The target was UPF0235 protein ENI37_04780 from Chloroflexota, and the binder was a nanobody; residues are numbered sequentially along each chain shown.

Target sequence: MKGLRVTEAEDGCTFGVHVVPRSRRDTVVGLYGEALKVRLAAPPVEGKANRALRVFLAGRLGVTVGAVEIISGHASRHKIVHVTGVQTAQVHALLSDEHR

Starting nanobody sequence: QVQLQESGGGLVQAGGSLRLSCAASGNLFNIISMGWYRQAPGKEREFVASIYRSGRTRYADSVKGRFTISRDNAKNTVYLQMNSLKPEDTAVYYCAVLLLLDVRTLATKRYWGQGTQVTVSS

A model of the two together, with the target as the first chain:
């Protein structure tokens, strides 16, 4: 299996994210293994990076920030998120962004 | 394993109130959400309400403003306060928990209680 691993539930999707903080801007840069690799401008302080990730994903997926839940990895660069109100195809479309 | 113990169902007149409780126990690693579904005779099970790890809630349109979901994190217990009950709310109400079982494979599973009957008479 190649690509982003996404588990779809009735209410949304769960997938992995690998975060690179203290970057020039917020962007999807591709994959890290089966996880979405995301650069964030936010510093590597847990609360700030986590909030920045939630805001970034919400904007890209067209959902509210509250719809983006970090389920695991709050203090780690390797996070598992659950996003309400999205389908697998919408999550995979994150990799099609030319601004990666 | 996960065990879900529902309580609080019963018979009530239209306009009345009931409060359902669901205590969850067992291996409750990485809860995504807890919630309530219902199934009336001859109908498919339908979503009622859920509460997420962050405390964010969601409701079916048919129950917004009348039902409130809440949680006691110390007891892993979720509650459904049902006000202004209508005969169409009559159903078996099921507690559900969605868990992330494995962070590497992203395996998830929804666990269900046995259900509690709510009957609203006119």
């Amino acid at each position: 299996m190649k690509g982003l691993r996404v588990t779809e539930a009735e209410d949304g999707c769960t997938f992995g994210v690998h975060v690179v903080p203290r970057s020039r801007r917020d962007t999807v840069v591709g994959l890290y293994g089966e996880a979405l690799k995301v650069r964030l401008a936010a510093p590597p302080v847990e609360g700030k990076a986590n909030r920045a990730l939630r805001v970034f994903l919400a904007g890209r997926l067209g959902v509210t920030v509250g719809a983006v839940e970090i389920i695991s990895g709050h203090a780690s660069r390797h996070k598992i998120v659950h996003v309400t109100g999205v389908q697998t195809a919408q999550v995979h479309a994150l990799l099609s962004d030319e601004h990666r | 394993q996960v065990q879900l113990q529902e309580s609080g169902g019963g018979l009530v007149q239209a306009g009345g109130s009931l409060r359902l409780s669901c205590a969850a126990s067992g291996n409750l690693f990485n809860i995504i959400s807890m919630g309530w579904y219902r199934q009336a005779p001859g109908k498919e099970r339908e979503f009622v309400a859920s509460i997420y790890r962050s405390g964010r809630t969601r409701y079916a349109d048919s129950v917004k403003g009348r039902f409130t979901i809440s949680r006691d994190n110390a007891k892993n217990t979720v509650y459904l306060q049902m006000n202004s009950l209508k005969p169409e709310d009559t159903a078996v109400y099921y507690c559900a928990v969605l868990l992330l079982l494995d962070v590497r494979t992203l395996a998830t599973k929804r666990y269900w209680g046995q259900g509690t009957q709510v009957t609203v008479s006119s």

Both the structures and the changes in binding were computed, by a model that scored predicted interfaces, and none was measured.

### Candidate 1: positions 30 and 100

The first candidate carried two mutations of the starting design, the first incumbent: N to I at position 30 in CDR1 and L to Y at position 100 in CDR3. N30 had made only light contact with target residues I71 and S72, whereas L100 had rested against the strand residues I71 and I80. Introducing the pair was predicted to lower binding to the target by a wide margin, and the incumbent was kept. Neither new side chain was placed against the target with any confidence. A likely reason is that tyrosine, bulkier and more polar than leucine, suited the greasy I71 and I80 surface poorly.

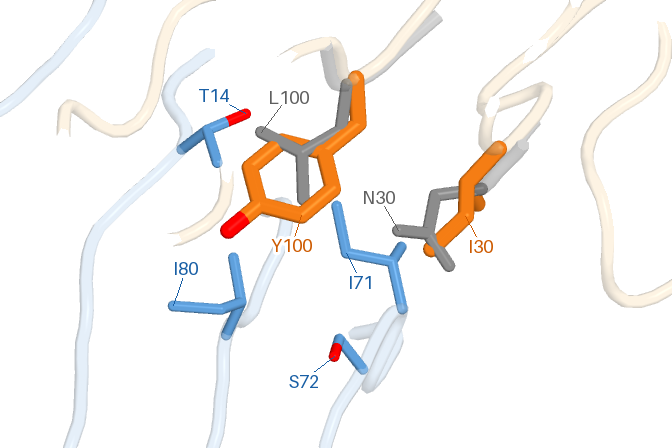
L to Y at position 100 and N to I at position 30, with the old side chains in gray, the new ones in orange and target residues T14, I71, S72 and I80 in blue. Only one of the repeated predictions is pictured each time, with dashes for its possible hydrogen bonds; the text follows the consensus of the predictions, so the two can differ.

### Candidate 2: positions 106 and 108

Two CDR3 mutations came next: L to P at position 106 and T to Y at position 108. In the incumbent, the side chain of L106 sat against R5, F15 and I80 of the target while its backbone hydrogen-bonded to T7, and T108 also lay against T7. The short version for this pair: likely much worse binding, as predicted, so the incumbent stood. The model could not settle either residue at the interface. Proline is smaller and stiffer than leucine, and probably filled the space beside F15 and I80 less well, though the larger tyrosine may have contributed.

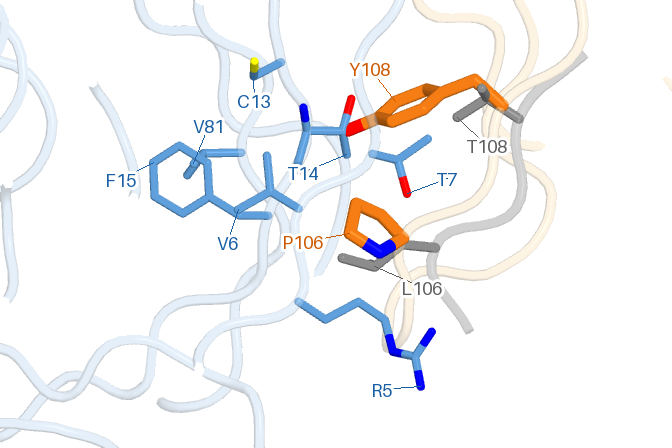
L to P at position 106 and T to Y at position 108, laid onto the earlier design's pose, with target residues R5, V6, T7, C13, T14, F15 and V81.

### Candidate 3: positions 32 and 110

This candidate combined I to T at position 32 in CDR1 with R to K at position 110 in CDR3. I32 had covered target residues I71 and H82; R110 had brushed against the acidic loop residues E10 and D11. Predicted binding of the target deteriorated sharply after these mutations, and the incumbent was unchanged. Neither replacement held a reliable position in the model. Since lysine preserved the positive charge at position 110, the more suspect change is the one at position 32, where a short, polar threonine replaced a greasy side chain facing I71. The two were not separated, however.

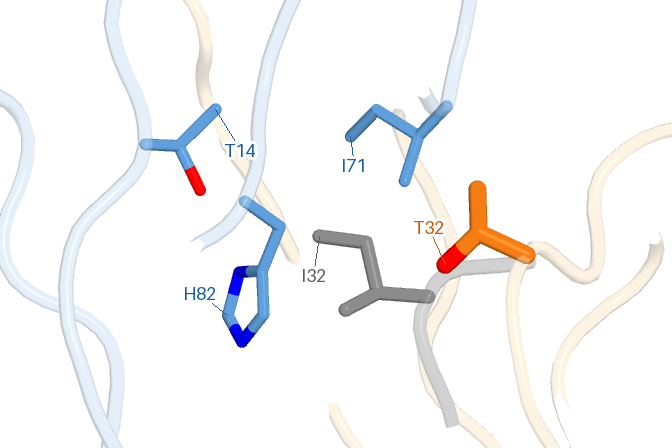
I to T at position 32, with target residues T14, I71 and H82.

### Candidate 4: positions 31 and 108

Here I became V at position 31 in CDR1 and T became G at position 108 in CDR3. I31 had touched I71 only lightly, while T108 had lain against T7. For binding to the target, the combination was predicted to be strongly detrimental, and it was set aside. Neither V31 nor G108 kept a lasting contact. Nearby, the binder's S33 gained a hydrogen bond to E10 and Y37 lost one. Glycine has no side chain with which to cover T7, which may explain part of the loss, but hardly its size.

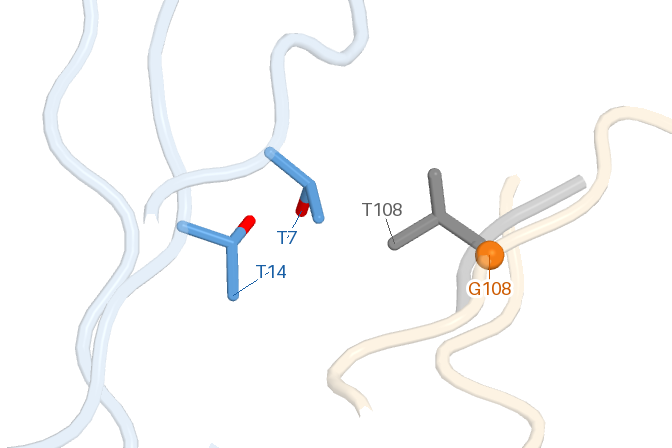
T to G at position 108, with target residues T7 and T14.

### Candidate 5: positions 53 and 110

The mutations were R to G at position 53 in CDR2 and R to Y at position 110 in CDR3. R53 had made slight contact with E69, I70, I71 and H74 of the target, and R110 with E10 and D11. Introducing both was predicted to raise binding to the target, and this candidate became the incumbent. G53 still grazed E69, while Y110 now lay firmly against E10. The broad aromatic ring of tyrosine probably offered this loop more surface than arginine had, although the contribution of glycine at position 53 cannot be told apart from it.

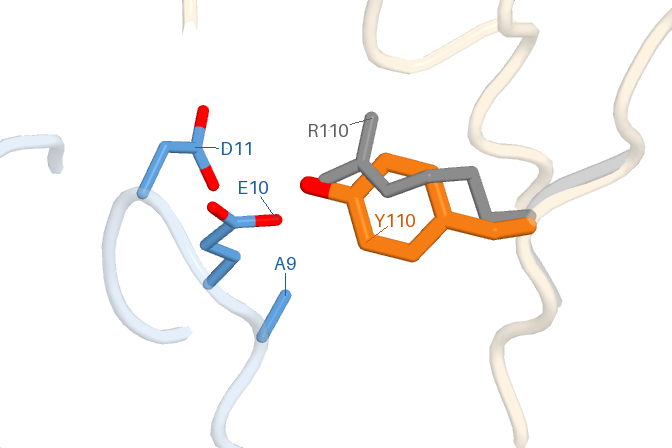
R to Y at position 110, with target residues A9, E10 and D11.

### Candidate 6: positions 30 and 100

Positions 30 and 100 were revisited in the new incumbent, with N to W at position 30 and L to M at position 100. N30 was still only skimming I71 and S72, and L100 still rested on I71 and I80. The short version for the two: likely worse binding, by the model's prediction, so the incumbent was retained. W30 settled against S72, but M100 kept only I80. The binder's R58 reached T84 and Y110 hydrogen-bonded to D11, while R56 came close to the target's R54, of like charge. The loss of leucine's contact with I71 is one plausible cause, partly hidden by these gains.

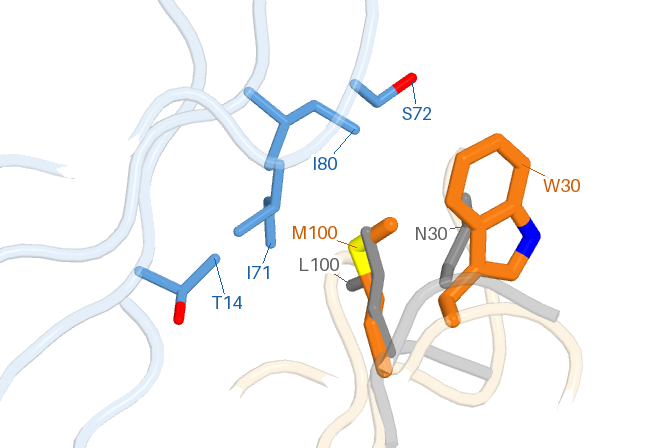
L to M at position 100 and N to W at position 30, with target residues T14, I71, S72 and I80.

### Candidate 7: positions 32 and 106

This candidate paired I to M at position 32 with L to F at position 106. I32 covered I71 and H82; L106 sat against R5, F15 and I80, with its backbone hydrogen-bonded to T7. Predicted binding of the target deteriorated markedly after these changes, and the incumbent stayed in place. Both new side chains lost their dependable placement. Each replacement is still greasy, so hydrophobicity alone was evidently not enough; size and shape probably mattered too, but which mutation did the harm is unresolved.

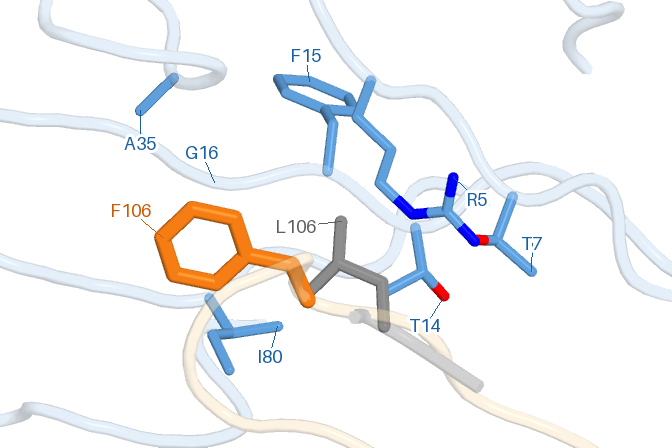
L to F at position 106, with target residues R5, T7, T14, F15, G16, A35 and I80.

### Candidate 8: positions 52 and 56

Two CDR2 residues were changed, Y to S at position 52 and R to K at position 56. Y52 hydrogen-bonded to D11 and lay against E69 and T84. R56 touched G66 and A67, hydrogen-bonded to the backbone of G66 and formed a salt bridge with E69. For binding to the target, the pair was predicted to be detrimental, and it was not carried forward. S52 hydrogen-bonded to E69 instead, K56 kept only its contact with G66, and N30 moved onto I71. Serine is much smaller than tyrosine and probably could not replace the lost contacts with D11 and T84.

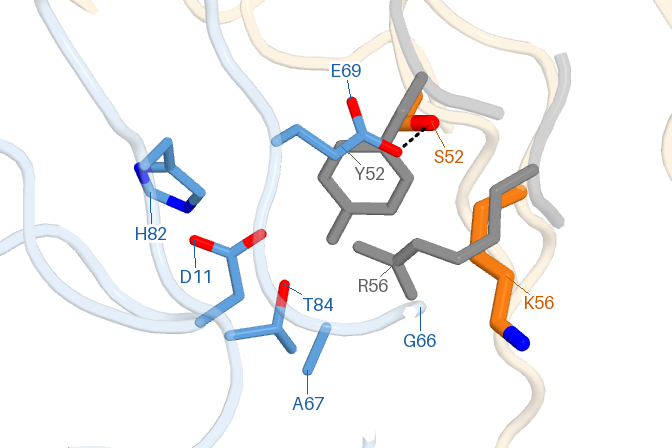
R to K at position 56 and Y to S at position 52, with target residues D11, G66, A67, E69, H82 and T84.

### Candidate 9: positions 53 and 54

The next candidate carried G to Y at position 53 and S to D at position 54, both in CDR2. G53 only grazed E69, and S54 hydrogen-bonded to it. Introducing these mutations was predicted to lower binding to the target greatly, leaving the incumbent as it was. Neither residue could be placed with assurance. Aspartate would bring a negative charge towards the negative E69, a likely source of repulsion, though a bulky tyrosine in place of glycine may have been equally disruptive.

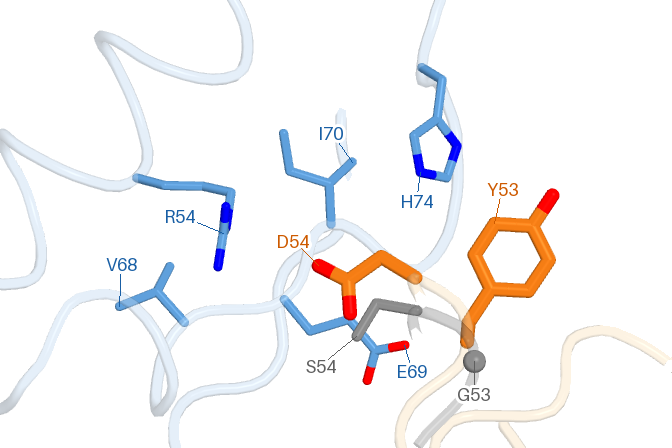
S to D at position 54 and G to Y at position 53, with target residues R54, V68, E69, I70 and H74.

### Candidate 10: positions 100 and 106

Both mutations fell in CDR3: L to R at position 100 and L to I at position 106. L100 rested on I71 and I80; L106 met R5, F15 and I80 and hydrogen-bonded to T7 through its backbone. The short version for this combination: likely far worse binding, again a prediction, and the incumbent remained. The model lost its grip on both residues. Setting a charged arginine against two isoleucines is the more obvious fault, since burying a charge among greasy side chains is costly.

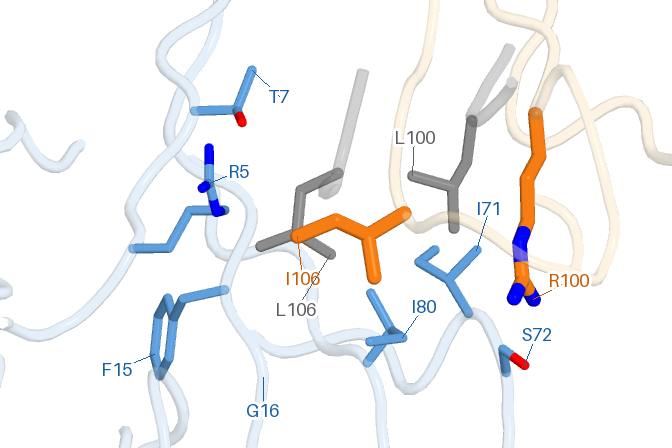
L to I at position 106 and L to R at position 100, laid onto the earlier design's pose, with target residues R5, T7, F15, G16, I71, S72 and I80.

### Candidate 11: positions 32 and 53

I was changed to G at position 32 and G to P at position 53. I32 provided the contact with I71 and H82, while G53 scarcely met E69. Predicted binding of the target by this candidate deteriorated heavily, and the incumbent was preserved. No trustworthy placement was found for either residue. Glycine removes the whole greasy side chain that had covered I71, which probably weakened the interface; the rigid proline may have added to the damage.

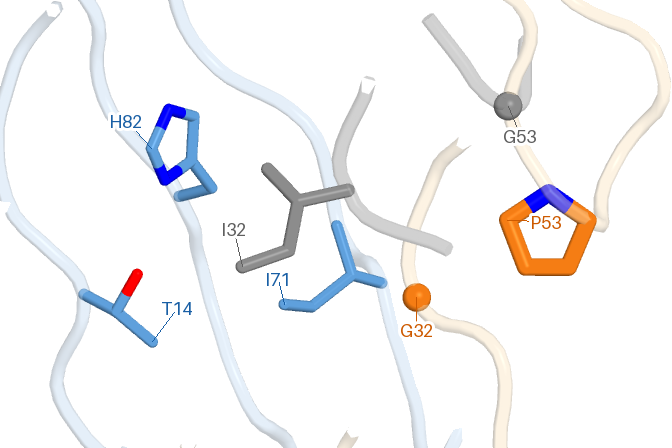
I to G at position 32 and G to P at position 53, with target residues T14, I71 and H82.

### Candidate 12: positions 54 and 110

This candidate combined S to T at position 54 with Y to Q at position 110. S54 hydrogen-bonded to E69, and Y110 lay against E10. For binding to the target, the two together were predicted to be detrimental, and the incumbent held. T54 kept the hydrogen bond and added side-chain contact with E69, but Q110 only grazed E10. Elsewhere, R45 formed a salt bridge with E10, W112 came up against the same residue and R56 touched E69. The loss of tyrosine's aromatic surface at E10 may have counted against the candidate, but the other contacts do not account for the result.

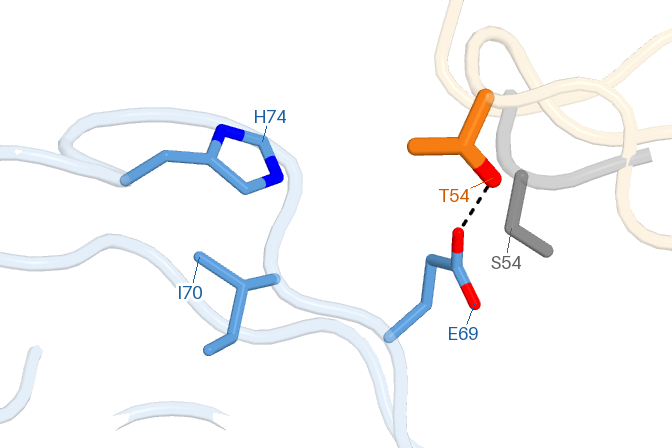
S to T at position 54, with target residues E69, I70 and H74.

### Candidate 13: positions 30 and 110

Here the mutations were N to E at position 30 and Y to R at position 110. N30 made faint contact with I71 and S72, and Y110 lay against E10. Introducing them was predicted to lower binding to the target, so the incumbent was not replaced. E30 touched the same two residues as lightly as before, while R110 formed salt bridges with E10 and D11, and R58 reached T84. On contacts alone this looked like a gain, so they do not explain the loss.

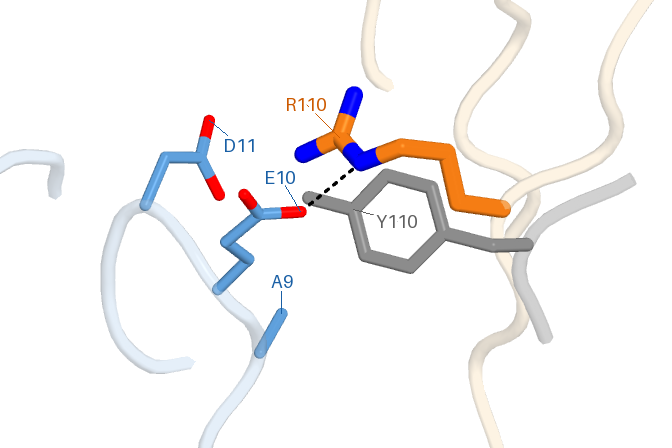
Y to R at position 110, with target residues A9, E10 and D11.

### Candidate 14: positions 56 and 109

R was changed to Y at position 56 in CDR2 and K to R at position 109 in CDR3. R56 touched G66 and A67, hydrogen-bonded to the backbone of G66 and held a salt bridge with E69; K109 had no lasting contact. The short version for the pair: likely better binding, as predicted, and this candidate became the incumbent. Y56 gave up the polar links but stayed against G66 and A67. The backbones of G53 and S54 now hydrogen-bonded to E69, and N30 met I71, while Y52 left E69. A broad, uncharged ring probably suited the small G66 and A67; R109 still touched nothing steadily.

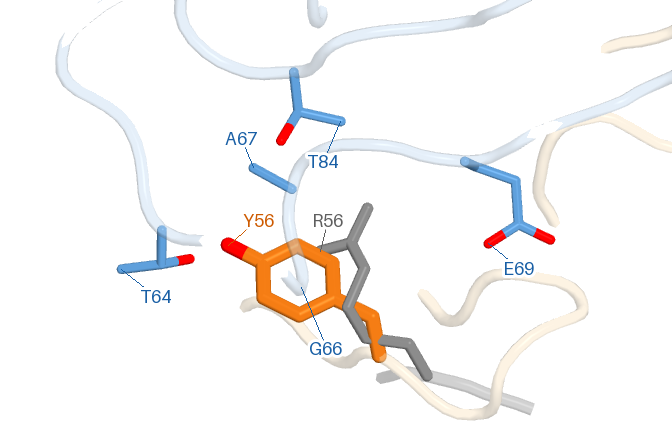
R to Y at position 56, with target residues T64, G66, A67, E69 and T84.

### Candidate 15: positions 29 and 98

This candidate carried F to S at position 29 in CDR1 and L to F at position 98 in CDR3. F29 had no lasting contact with the target, and L98 rested on A9. Predicted binding of the target improved after these mutations, and the candidate was adopted as the incumbent. F98 remained on A9 and Y56 extended to T84, though T108 drew back from T7 and Y110 from E10. Phenylalanine's larger greasy surface may have suited A9 better than leucine's, but any share due to S29, which made no steady contact, is unknown.

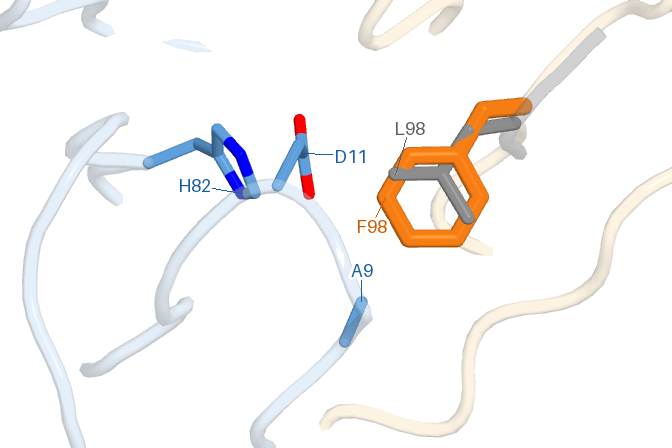
L to F at position 98, with target residues A9, D11 and H82.

### Candidate 16: positions 52 and 110

Y to I at position 52 was joined by Y to R at position 110. Y52 hydrogen-bonded to D11, and Y110 touched D11 only lightly. For binding to the target, this pair was predicted to be detrimental, and the incumbent was kept. I52 turned to A67, R110 made loose contact with A9, E10 and D11, and the side chain of S54 exchanged a hydrogen bond to E69 for one to the backbone of G66. Isoleucine cannot form a side-chain hydrogen bond, so the lost link to D11 is a likely contributor.

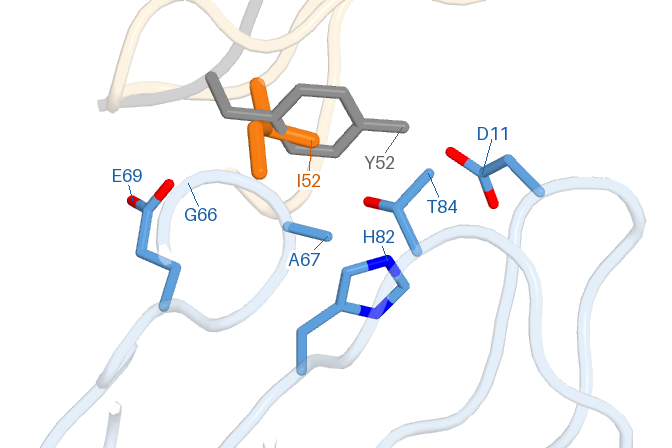
Y to I at position 52, with target residues D11, G66, A67, E69, H82 and T84.

### Candidate 17: positions 32 and 108

The mutations were I to V at position 32 and T to P at position 108. I32 covered I71 and H82, and T108 was in slight contact with T7 and T14. Introducing the two was predicted to lower binding to the target, and the incumbent was left alone. V32 kept both partners and P108 settled on T7. F98 reached H82, and L100 and L106 both met T14, but L100 lost I80. Valine, being smaller, may have filled the site beside I71 less fully, although the contact changes are too mixed to be decisive.

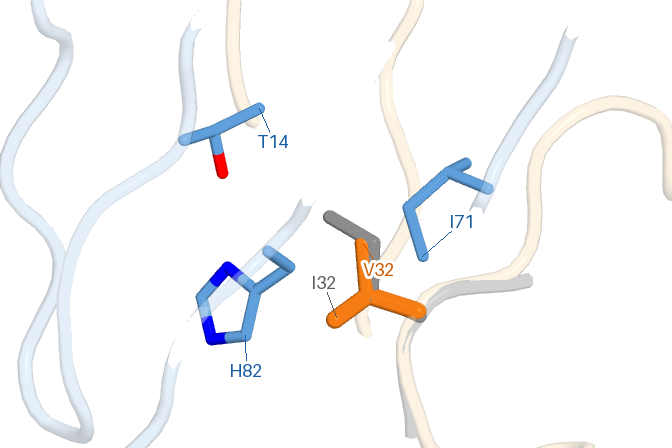
I to V at position 32, with target residues T14, I71 and H82.

### Candidate 18: positions 52 and 106

This candidate combined Y to W at position 52 with L to I at position 106. Y52 hydrogen-bonded to D11; L106 met R5, F15 and I80, with its backbone bonded to T7. The short version for the two: likely much worse binding, by prediction, and the incumbent was not displaced. W52 lay against H82 and T84 instead of bonding to D11. I106 kept every contact of L106 and added T14, while F98 reached H82 and T108 met T7. The lost hydrogen bond to D11 may have contributed, but the contacts do not explain so large a drop.

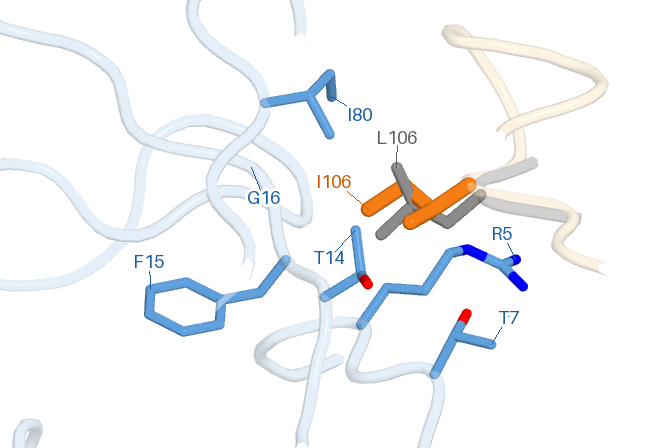
L to I at position 106, with target residues R5, T7, T14, F15, G16 and I80.

### The best design overall

The best design was the fifteenth candidate, which united G53, Y110, Y56, R109, S29 and F98. Its predicted binding was far better than that of the starting design, and its interface was modelled with confidence.

Final nanobody sequence: QVQLQESGGGLVQAGGSLRLSCAASGNLSNIISMGWYRQAPGKEREFVASIYGSGYTRYADSVKGRFTISRDNAKNTVYLQMNSLKPEDTAVYYCAVFLLLDVRTLATRYYWGQGTQVTVSS

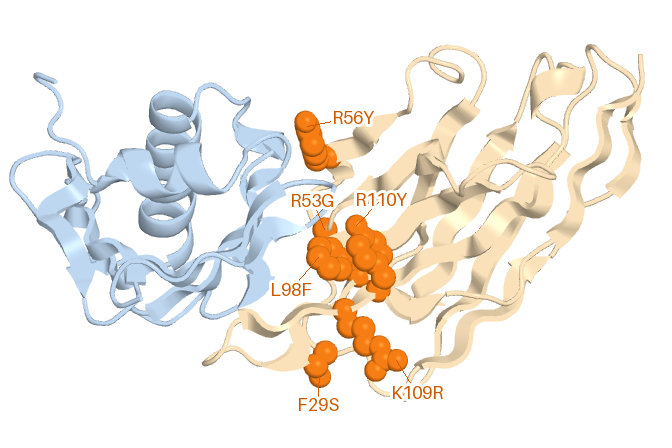
The whole final complex, with the target in pale blue, the binder in pale orange and the side chains that differ from the start as orange spheres.

### What this target wants from a binder

The predictions favored a greasy core facing the target's strands. I32 against I71 and H82, L100 against I71 and I80, and L106 against R5, F15 and I80 were the positions least tolerant of change. Polar, charged, missing or merely reshaped side chains there all accompanied losses, and even the conservative valine at position 32 did not help. Every one of these mutations had a partner, so the cost of each alone remains uncertain.

Around that core, the predictions favored aromatic residues: tyrosine at position 56 over G66, A67 and T84, and phenylalanine at position 98 on A9. Tyrosine at position 52, hydrogen-bonded to D11, outranked serine, isoleucine and tryptophan, all of which lost that bond. Tyrosine at position 110 was favored over arginine and glutamine, even though its contact in the final design was slight.

Near E69, small residues were favored, with glycine at position 53 and serine at position 54; bulk, proline or added negative charge there accompanied losses. N30 and T108 also outlasted every replacement, for reasons the contacts leave unclear. Finally, new salt bridges or additional contacts were no guarantee of better predicted binding, so a mutation is best judged by what it costs the core as well as by what it adds at the edge.